# A minibinder against a Vibrio vulnificus oxidoreductase

The starting design is a helical minibinder of 89 residues that rests its fourth and fifth helices on the FMN-dependent NADH:quinone oxidoreductase of Vibrio vulnificus. Nothing here comes from measurement; every structure and outcome is computed.

Target sequence: MSRLLVLKSSILGDYSQSNKLVDEFINHFDQQQIVVRDLAQQPLPVLDFQVATALRAAGELTAEQQAIVTLSDTLIDEIKAADTLVIAAPMYNFTIPTQLKNWIDLIARAGVTFTYTEQGPKGLIEGKKAVIVTTRGGIHKDAASDIITPYLKTVLGFVGITEVEFVYAEALNMGDDFANKGLASASEHLAALTA

Starting binder sequence: GDRERLREIFENAPRIFSEEDALAVFEMYSRGAVSQDEVNALFARLTPEQRRSFLDAFVKEVGFEAMILGQVDEASRLYAALARIDRRR

The predicted pose of the binder on its target:
């Protein structure tokens, strides 16, 4: 039975198409095997000097630095406890939401989720799959304006998550006919992943 | 300064070489105060156990900072150079 870690990142609350698609998808799974983290409702600290210093974990830590490391460890433990990550990644200003970027910055830990070897850097997370549900007002898939797809492949791959499936819901702000087709296409893709 | 501290670390190794010494060397390296050749020479003087500790300190200090700053390729090249020195023995 698949254990899911669900990351929600939409700032749009009840109007979020990415949250609706993800909720529809995860209803097919055992609810007791699902952990939901809503990054918009429970925001994470931004990578600033204090956070970076804490995550480097060199020497003795202040209580504030230890709290940051404990938070990072909690997020990493959520990944390790899951078989599949379901990540809602709506496009805001051509990229992922800020809070999803904050999550990425907190889980990329030297000696914990990646390391270095004689052959180069190596991700330390093993046996995980990711399903990315990315919503866009326009159409960006396979175009230079889609910086989300290569970015998420790169950063998830860097920590060891190399099996990454992208579900696109596009044209959502191009009129009802286009929006309905974009949502239906994404729902159909997601339904196929439950089979 | 940095040169006096590096000389002291170099003269004491391998007899005395701590994790704090390793982190200091990498901090100096990050600022350009120590060259890669100097890091390689120090590493070559270390015992196998000290080398493992040195590489662990590398990952913590240099490796993490390099990831943040988009310098992973440079860090990887230094790590690989040290790993090759370790393997030759």
């Amino acid at each position: 039975m698949s254990r899911l870690l669900v990351l929600k990142s939409s700032i749009l609350g009840d109007y979020s198409q990415s949250n609706k698609l993800v909720d529809e998808f995860i209803n097919h799974f055992d609810q007791q095997q699902i952990v939901v983290r809503d990054l918009a409702q429970q925001p994470l600290p931004v990578l600033d000097f204090q956070v970076a210093t804490a995550l480097r974990a060199a020497g003795e830590l202040t209580a504030e630095q230890q709290a940051i490391v404990t938070l990072s460890d909690t997020l990493i433990d959520e990944i390790k406890a899951a078989d599949t990550l379901v990540i809602a990644a709506p496009m805001y200003n051509f990229t992922i939401p800020t809070q999803l970027k904050n999550w990425i910055d907190l889980i990329a830990r030297a000696g914990v989720t990646f390391t270095y070897t004689e052959q180069g850097p190596k991700g330390l997370i093993e046996g995980k799959k990711a399903v990315i549900v990315t919503t866009r007002g326009g159409i960006h898939k396979d175009a230079a304006s889609d910086i989300i797809t290569p970015y998420l492949k790169t950063v998830l791959g860097f920590v060891g998550i190399t099996e990454v499936e992208f579900v696109y819901a596009e044209a959502l702000n191009m009129g009802d006919d286009f929006a309905n087709k974009g949502l239906a296409s994404a729902s159909e893709h997601l339904a196929a992943l439950t089979a | 300064g940095d040169r006096e501290r590096l000389r002291e670390i170099f003269e004491n190794a391998p007899r005395i070489f701590s994790e704090e010494d390793a982190l200091a060397v990498f901090e100096m390296y990050s600022r350009g105060a120590v060259s890669q050749d100097e890091v390689n020479a120090l590493f070559a003087r270390l015992t196998p156990e000290q080398r493992r500790s040195f590489l662990d300190a590398f990952v913590k200090e240099v490796g993490f900072e390099a990831m943040i700053l988009g310098q992973v390729d440079e860090a990887s090249r230094l790590y690989a150079a040290l790993a090759r020195i370790d393997r030759r023995r």

On binder helix 4, Phe64 lies against target Ala52, Leu55, Arg56 and Ala110, Met67 meets target Phe114 and Phe158, and the Gly63 backbone hydrogen-bonds to target Tyr116. Helix 5 runs past that tyrosine to target Glu118.

Each design is made from the parent sequence, meaning the best so far, and compared with it. Residues belong to the binder unless marked as the target's.

## Helix 5 along the target's Glu118 loop

The first design has arginine in place of Lys60 and phenylalanine in place of Tyr79. Lys60 grazes target Arg56 and Ala57, while Tyr79 rests on target Tyr116 and Thr117 and hydrogen-bonds to the former's backbone. Do these substitutions impair binding?

No; predicted binding is left about intact, and the parent sequence stays. Phe79 keeps the packing without the hydrogen bond, and Arg60 reaches target Ala58. The hydroxyl may be dispensable, though a gain at one position could hide a loss at the other.

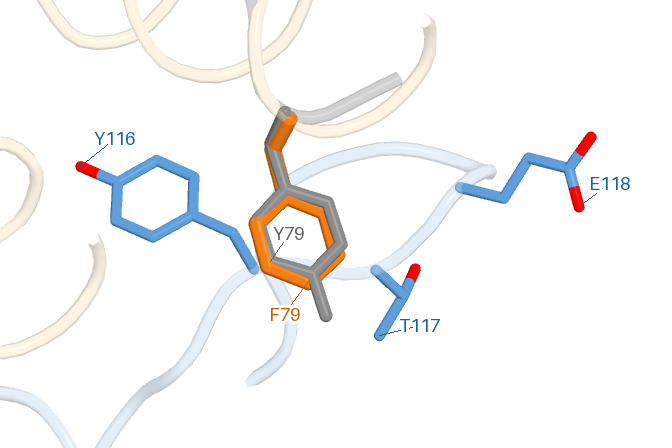
Phenylalanine in place of Tyr79 near target Tyr116, Thr117 and Glu118, with the old side chain gray, the new one orange and target residues blue. Each close-up shows one of several predicted models, with close polar atoms joined by dashes; a bond that most other predictions lack is treated as absent in the text.

Ser76 brushes target Tyr116, Gly120 and Pro121; Ala80 touches target Glu118, with which Arg87 forms a salt bridge. With proline in place of Ser76, leucine in place of Ala80 and glycine in place of Arg87, is binding tighter, looser or the same?

Much looser, by prediction, and no reliable bound arrangement emerges. Proline and glycine both tend to destabilize helices, and glycine cannot form the salt bridge, so several causes are plausible.

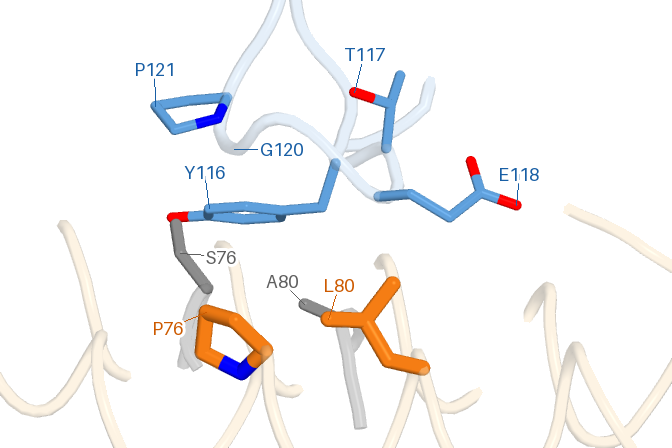
Leucine in place of Ala80 and proline in place of Ser76, with target Tyr116, Glu118 and Pro121.

## Target Arg56 and the nonpolar centre

Glu19 has no steady target contact, and Glu61 lies against target Arg56 in a salt bridge. What is the effect on affinity of arginine in place of both Glu19 and Glu61?

Predicted affinity increases, and this design becomes the parent sequence. Arg61 stays against target Arg56 despite their like charges, and Arg19 skims target Ala58. Leu23 now meets target Ala58, Val59 target Tyr116, and Glu65 target Arg56, while Phe64 leaves target Ala52. The gain may come from this resettling, and neither arginine can be credited alone.

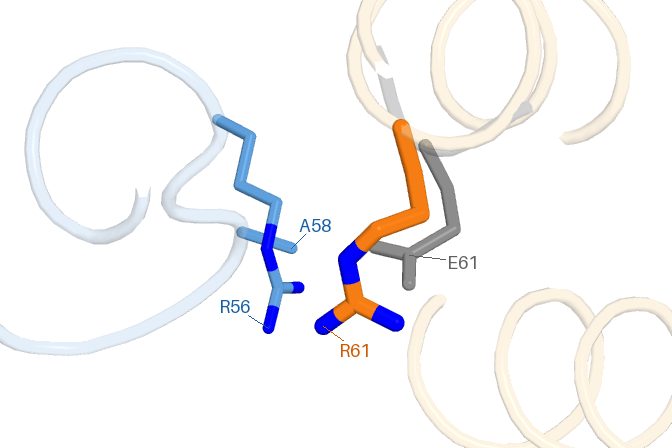
Arginine in place of Glu61, with target Arg56 and Ala58.

Val59 sits against target Ala110, Thr115 and Tyr116, and Ser76 lightly touches target Tyr116, Gly120 and Pro121. How does a design with methionine in place of Val59 and phenylalanine in place of Ser76 compare with the parent sequence?

It falls far short in predicted affinity and cannot be placed on the target with confidence. Both side chains grow, so either might crowd target Tyr116.

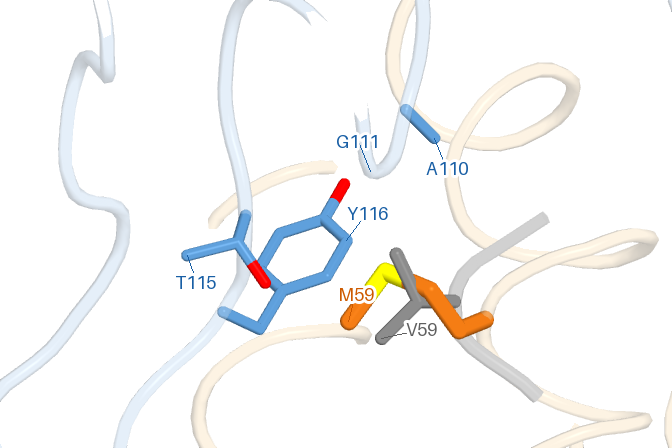
Methionine in place of Val59, with target Ala110, Thr115 and Tyr116.

Val72, on helix 5, nestles against target Pro121 and Phe158. Is the design with isoleucine in place of Val72 a poorer binder?

Yes, it is predicted to be poorer. Ile72 touches the same residues, so the contacts do not explain the loss; perhaps the site has little room for an extra carbon.

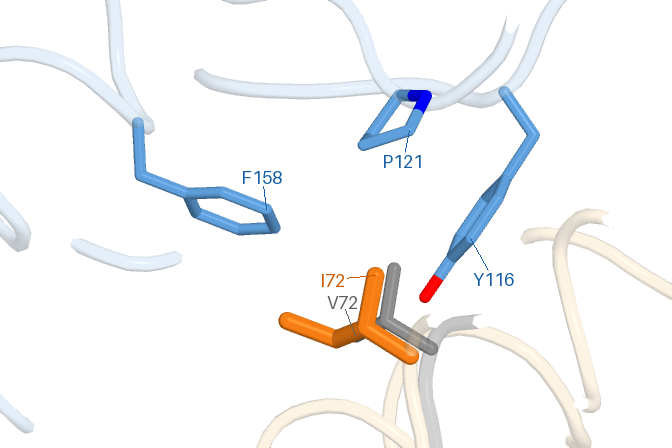
Isoleucine in place of Val72, with target Tyr116, Pro121 and Phe158.

Phe64 presses against target Leu55, Arg56 and Ala110. Where does the design with methionine in place of Phe64 stand relative to the parent sequence?

Far ahead in predicted binding, and the substitution is carried forward. Met64 keeps those partners and adds target Ala108, Arg109 and Phe114. Lys60 gains target Ala58 and Ile68 target Ala52. Lost are Val59's contact with target Thr115, Glu65's salt bridge to target Arg56 and Tyr79's hydrogen bond. A slender, flexible side chain probably follows this surface better than a rigid ring.

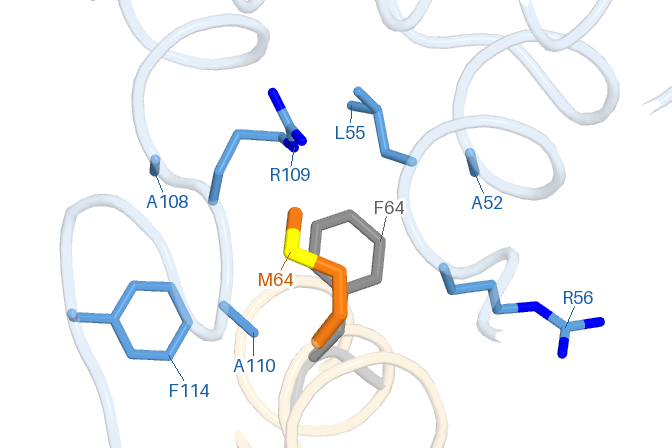
Methionine in place of Phe64, with target Leu55, Arg56, Ala108, Arg109, Ala110 and Phe114.

Val59 contacts target Ala110 and Tyr116, Arg61 lies along target Arg56 and hydrogen-bonds to its backbone, and Arg87 pairs with target Glu118. Do alanine in place of Val59, leucine in place of Arg61 and valine in place of Arg87 impair binding?

Yes, predicted binding is severely impaired, with no dependable docking. The design likely gives up nonpolar contact, a hydrogen bond and a salt bridge at once, and their shares cannot be separated.

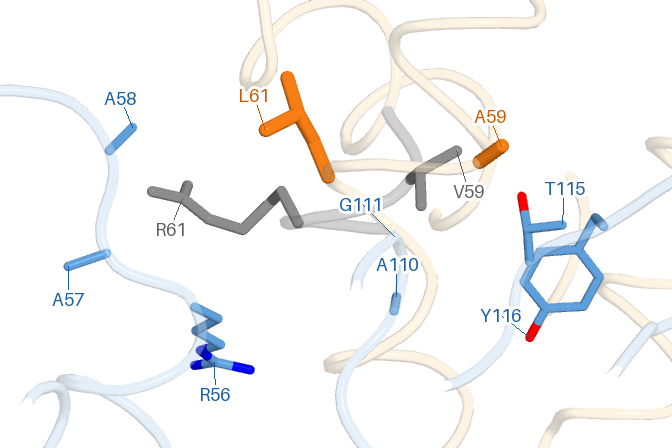
Alanine in place of Val59 and leucine in place of Arg61, with target Arg56, Ala110 and Tyr116.

## The flanks on helices 2 and 5

Leu23, on helix 2, leans on the target's loop residue Ala58. With aspartate in place of Leu23, is binding tighter, looser or the same?

Far looser in the prediction, which leaves the binder's position uncertain. A short, charged side chain is probably a poor partner for alanine's methyl group, and it might also disturb the binder's own fold.

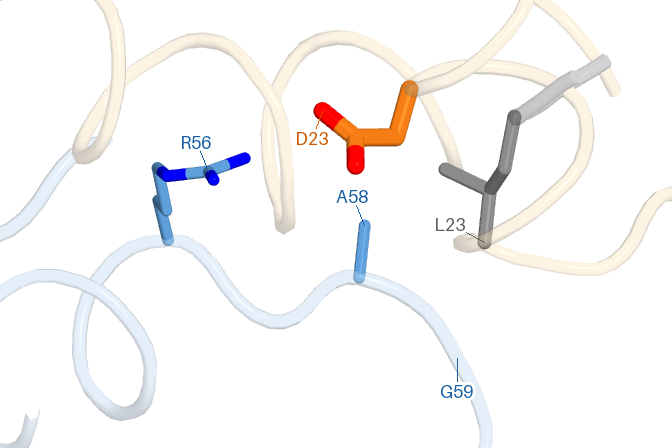
Aspartate in place of Leu23, laid onto the earlier design's pose, with target Arg56, Ala58 and Gly59.

Ala83, on helix 5, touches target Glu118. What does glycine in place of Ala83 do to affinity?

Computed affinity decreases sharply, and no convincing complex forms. Only a methyl group is removed, but it plausibly serves twice, supplying contact and favoring the helix that holds Arg87 near target Glu118.

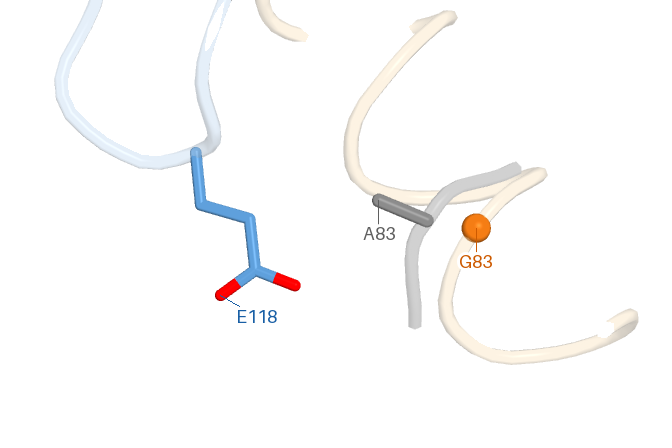
Glycine in place of Ala83, with target Glu118.

## The rim of helix 4 and the outer surface

Asn40 and Arg52 make no lasting target contact, whereas Val59 meets target Ala110 and Tyr116. How does a design with serine in place of Asn40, glutamate in place of Arg52 and isoleucine in place of Val59 compare in affinity?

It is predicted to outperform the parent sequence, and all three substitutions are kept. Ile59 has valine's partners, and Ser40 and Glu52 remain off the interface. Glu65 regains its salt bridge to target Arg56, while Lys60 slips from target Ala58, Arg84 leaves target Glu118, and Arg61 loses its hydrogen bond. Isoleucine may fill its site better, but the other substitutions could contribute indirectly.

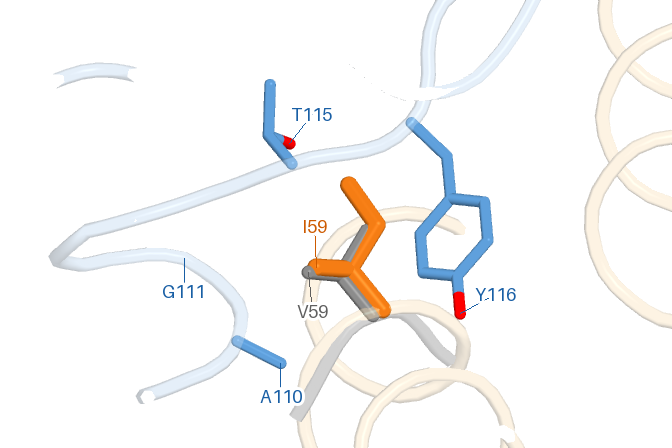
Isoleucine in place of Val59, with target Ala110, Gly111, Thr115 and Tyr116.

Lys60 now only skirts target Leu55, Arg56, Ala58 and Ala110, while Glu65 lies against target Arg56 in an ion pair. Is a design with tyrosine in place of Lys60 and glutamine in place of Glu65 a poorer binder?

Yes, a much poorer one as modelled. Tyr60 settles on target Ala58, which Leu23 loses, and Met64 loses target Ala108. Gln65 offers target Arg56 only a hydrogen bond. The missing charge, or displacement of Leu23 by the ring, could be responsible.

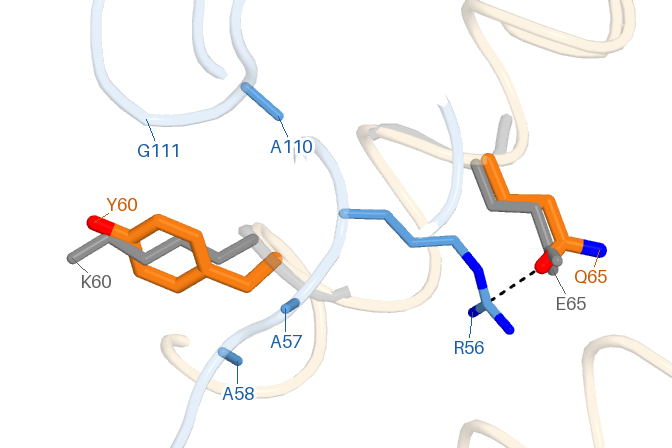
Tyrosine in place of Lys60 and glutamine in place of Glu65, with target Arg56, Ala58 and Ala110.

Arg88, near the binder's C-terminus, has no regular partner on the target. Where does glutamate in place of Arg88 leave the design?

About level in predicted binding, so the parent sequence is retained. Glu88 finds no steady partner either, which probably explains why reversing the charge matters so little.

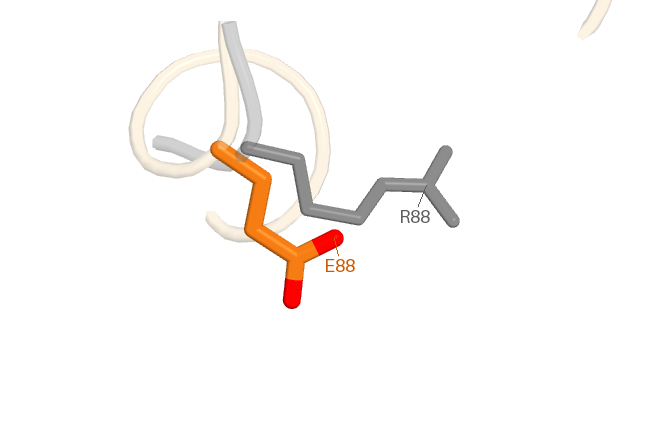
Glutamate in place of Arg88, with no target residue near enough to be drawn.

## The middle of helix 4 and its neighbours

Lys60 touches the target only lightly, Arg61 lies beside target Arg56, and Met64 spans target Leu55, Arg56, Ala108 to Ala110 and Phe114. Is binding impaired by aspartate in place of Lys60 and glutamate in place of both Arg61 and Met64?

Yes, modelled binding is greatly impaired, with no trustworthy placement. Acids might seem suited to the target's arginines, but burying a charge at position 64 is probably costly. Glu61 docks in the starting design, making it a less likely cause by itself.

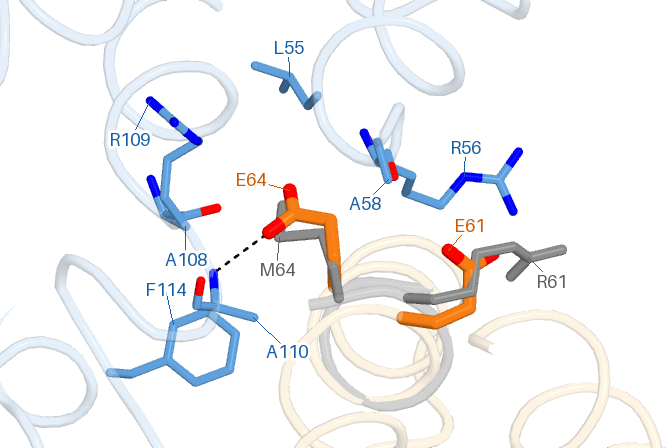
Glutamate in place of both Met64 and Arg61, with target Leu55, Arg56, Arg109 and Phe114.

Met64 shares target Phe114 with Met67, which also meets target Phe158, and Ser76 now rests on target Tyr116 and Pro121. With phenylalanine in place of Met64, isoleucine in place of Met67 and valine in place of Ser76, is binding tighter, looser or the same?

It is expected to be much looser, and the bound geometry is unresolved. Restoring Phe64 undoes an earlier gain, and the two beta-branched residues may also suit their helices or packing sites poorly.

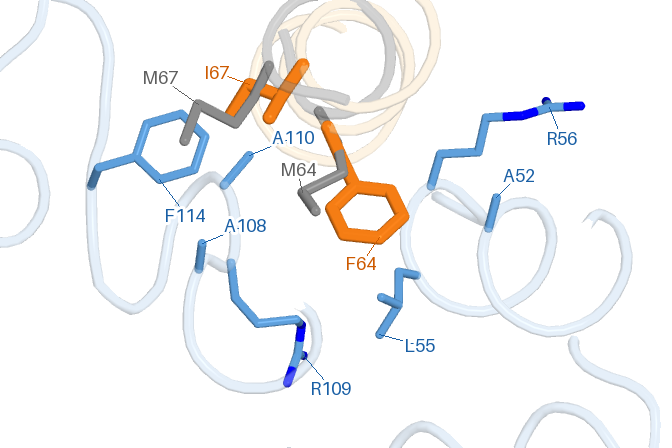
Phenylalanine in place of Met64 and isoleucine in place of Met67, laid onto the earlier design's pose, with target Leu55, Ala110 and Phe114.

Arg61 and Met64 both contact target Arg56, with Met64 extending to target Ala108 and Phe114. How does affinity respond to isoleucine in place of Arg61 and phenylalanine in place of Met64?

Predicted affinity decreases steeply, without a credible complex. Losing methionine's reach is a likely cause. Yet earlier designs dock with Phe64, so Ile61, or the substitutions adopted since, may add to the cost.

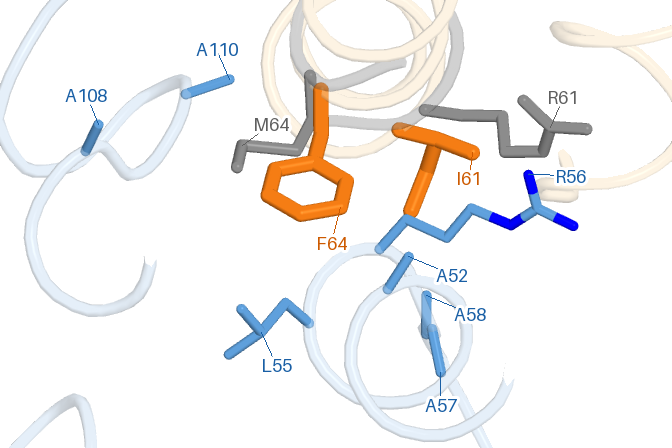
Phenylalanine in place of Met64 and isoleucine in place of Arg61, with target Leu55, Arg56 and Ala110.

Gly63 hydrogen-bonds through its backbone to target Tyr116. How does the design with asparagine in place of Gly63 compare with the parent sequence?

Its computed affinity falls far short, and it finds no well-defined seat. Having no side chain probably lets glycine bring helix 4 close to the target's tyrosine, an approach asparagine would obstruct.

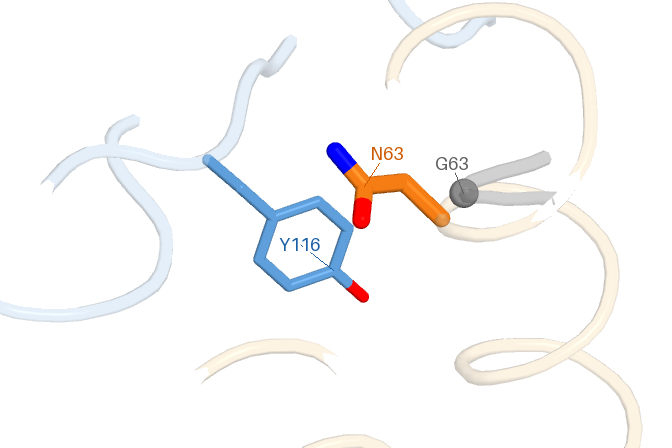
Asparagine in place of Gly63, with target Tyr116.

Target Arg56 is grazed by Lys60, flanked by Arg61 and salt-bridged by Glu65. Do histidine in place of Lys60, methionine in place of Arg61 and asparagine in place of Glu65 make a poorer binder?

Yes, a far poorer one by prediction. His60 contacts target Arg56, Ala57 and Ala58. Met61 hardly reaches target Arg56, while Asn65 hydrogen-bonds to it and Glu27 loses its salt bridge to it. Ile59 also leaves target Tyr116, and Met64 target Ala108. Removing the like charge apparently does not repay the lost ion pairs and packing.

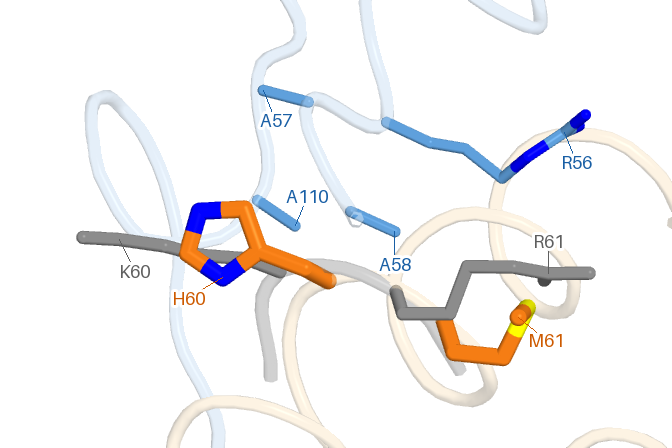
Histidine in place of Lys60 and methionine in place of Arg61, with target Arg56, Ala57 and Ala58.

Leu23 meets target Ala58, Arg61 target Arg56, and Ala83 target Glu118. Where does a design with histidine in place of Leu23, glutamine in place of Arg61 and lysine in place of Ala83 stand?

Far behind the parent sequence in predicted binding, with no assured orientation. Lysine could in principle pair with target Glu118 but may be too long here, and histidine may miss leucine's nonpolar fit. No single cause is isolated.

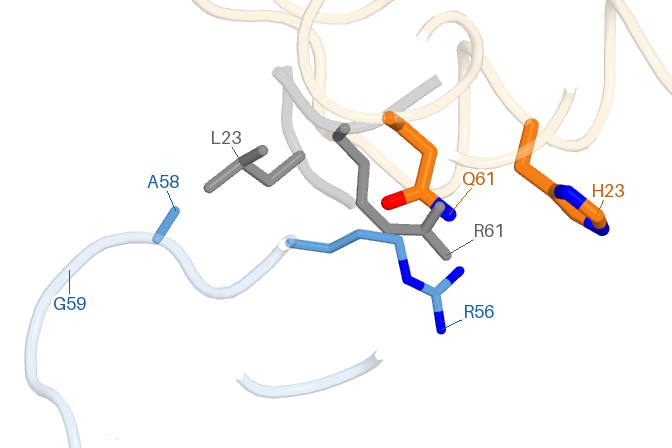
Glutamine in place of Arg61 and histidine in place of Leu23, with target Arg56, Ala58 and Gly59.

## The whole interface

The best design carries Arg19, Ser40, Glu52, Ile59, Arg61 and Met64. It is predicted to bind far better than the starting design, through a confidently modelled interface.

Final binder sequence: GDRERLREIFENAPRIFSREDALAVFEMYSRGAVSQDEVSALFARLTPEQRESFLDAFIKRVGMEAMILGQVDEASRLYAALARIDRRR

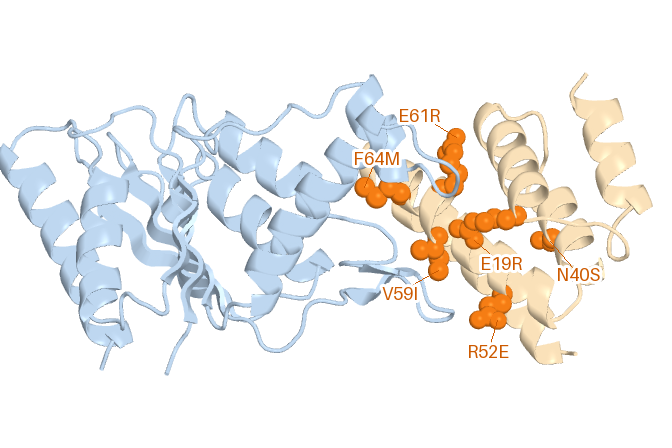
The final complex, with the target pale blue, the binder pale orange and side chains that differ from the start as orange spheres.

The predictions favor a flexible, nonpolar side chain at binder position 64, where methionine gives the only gain traced to a single substitution. Other single substitutions favor keeping glycine at 63 beside target Tyr116, compact valine at 72 against target Pro121 and Phe158, nonpolar leucine at 23 on target Ala58, and alanine at 83 against target Glu118. Ile59, Met67 and an aromatic ring at 79 complete the packing, though none is tested alone.

Around this core, the favored design offers Glu27 and Glu65 to target Arg56, and Arg87 to target Glu118. Arg19, which ends up hydrogen-bonded to the backbone of target Ala58, is favored together with Arg61, despite the latter's like-charged neighbour.

The predictions argue against a phenyl ring at 64, asparagine at 63, extra bulk at 72, an acid at 23 and glycine at 83. Less certainly, since the evidence comes from combined substitutions, they discourage a charge at 64, a neutral residue at 65, and proline or larger nonpolar side chains at 76.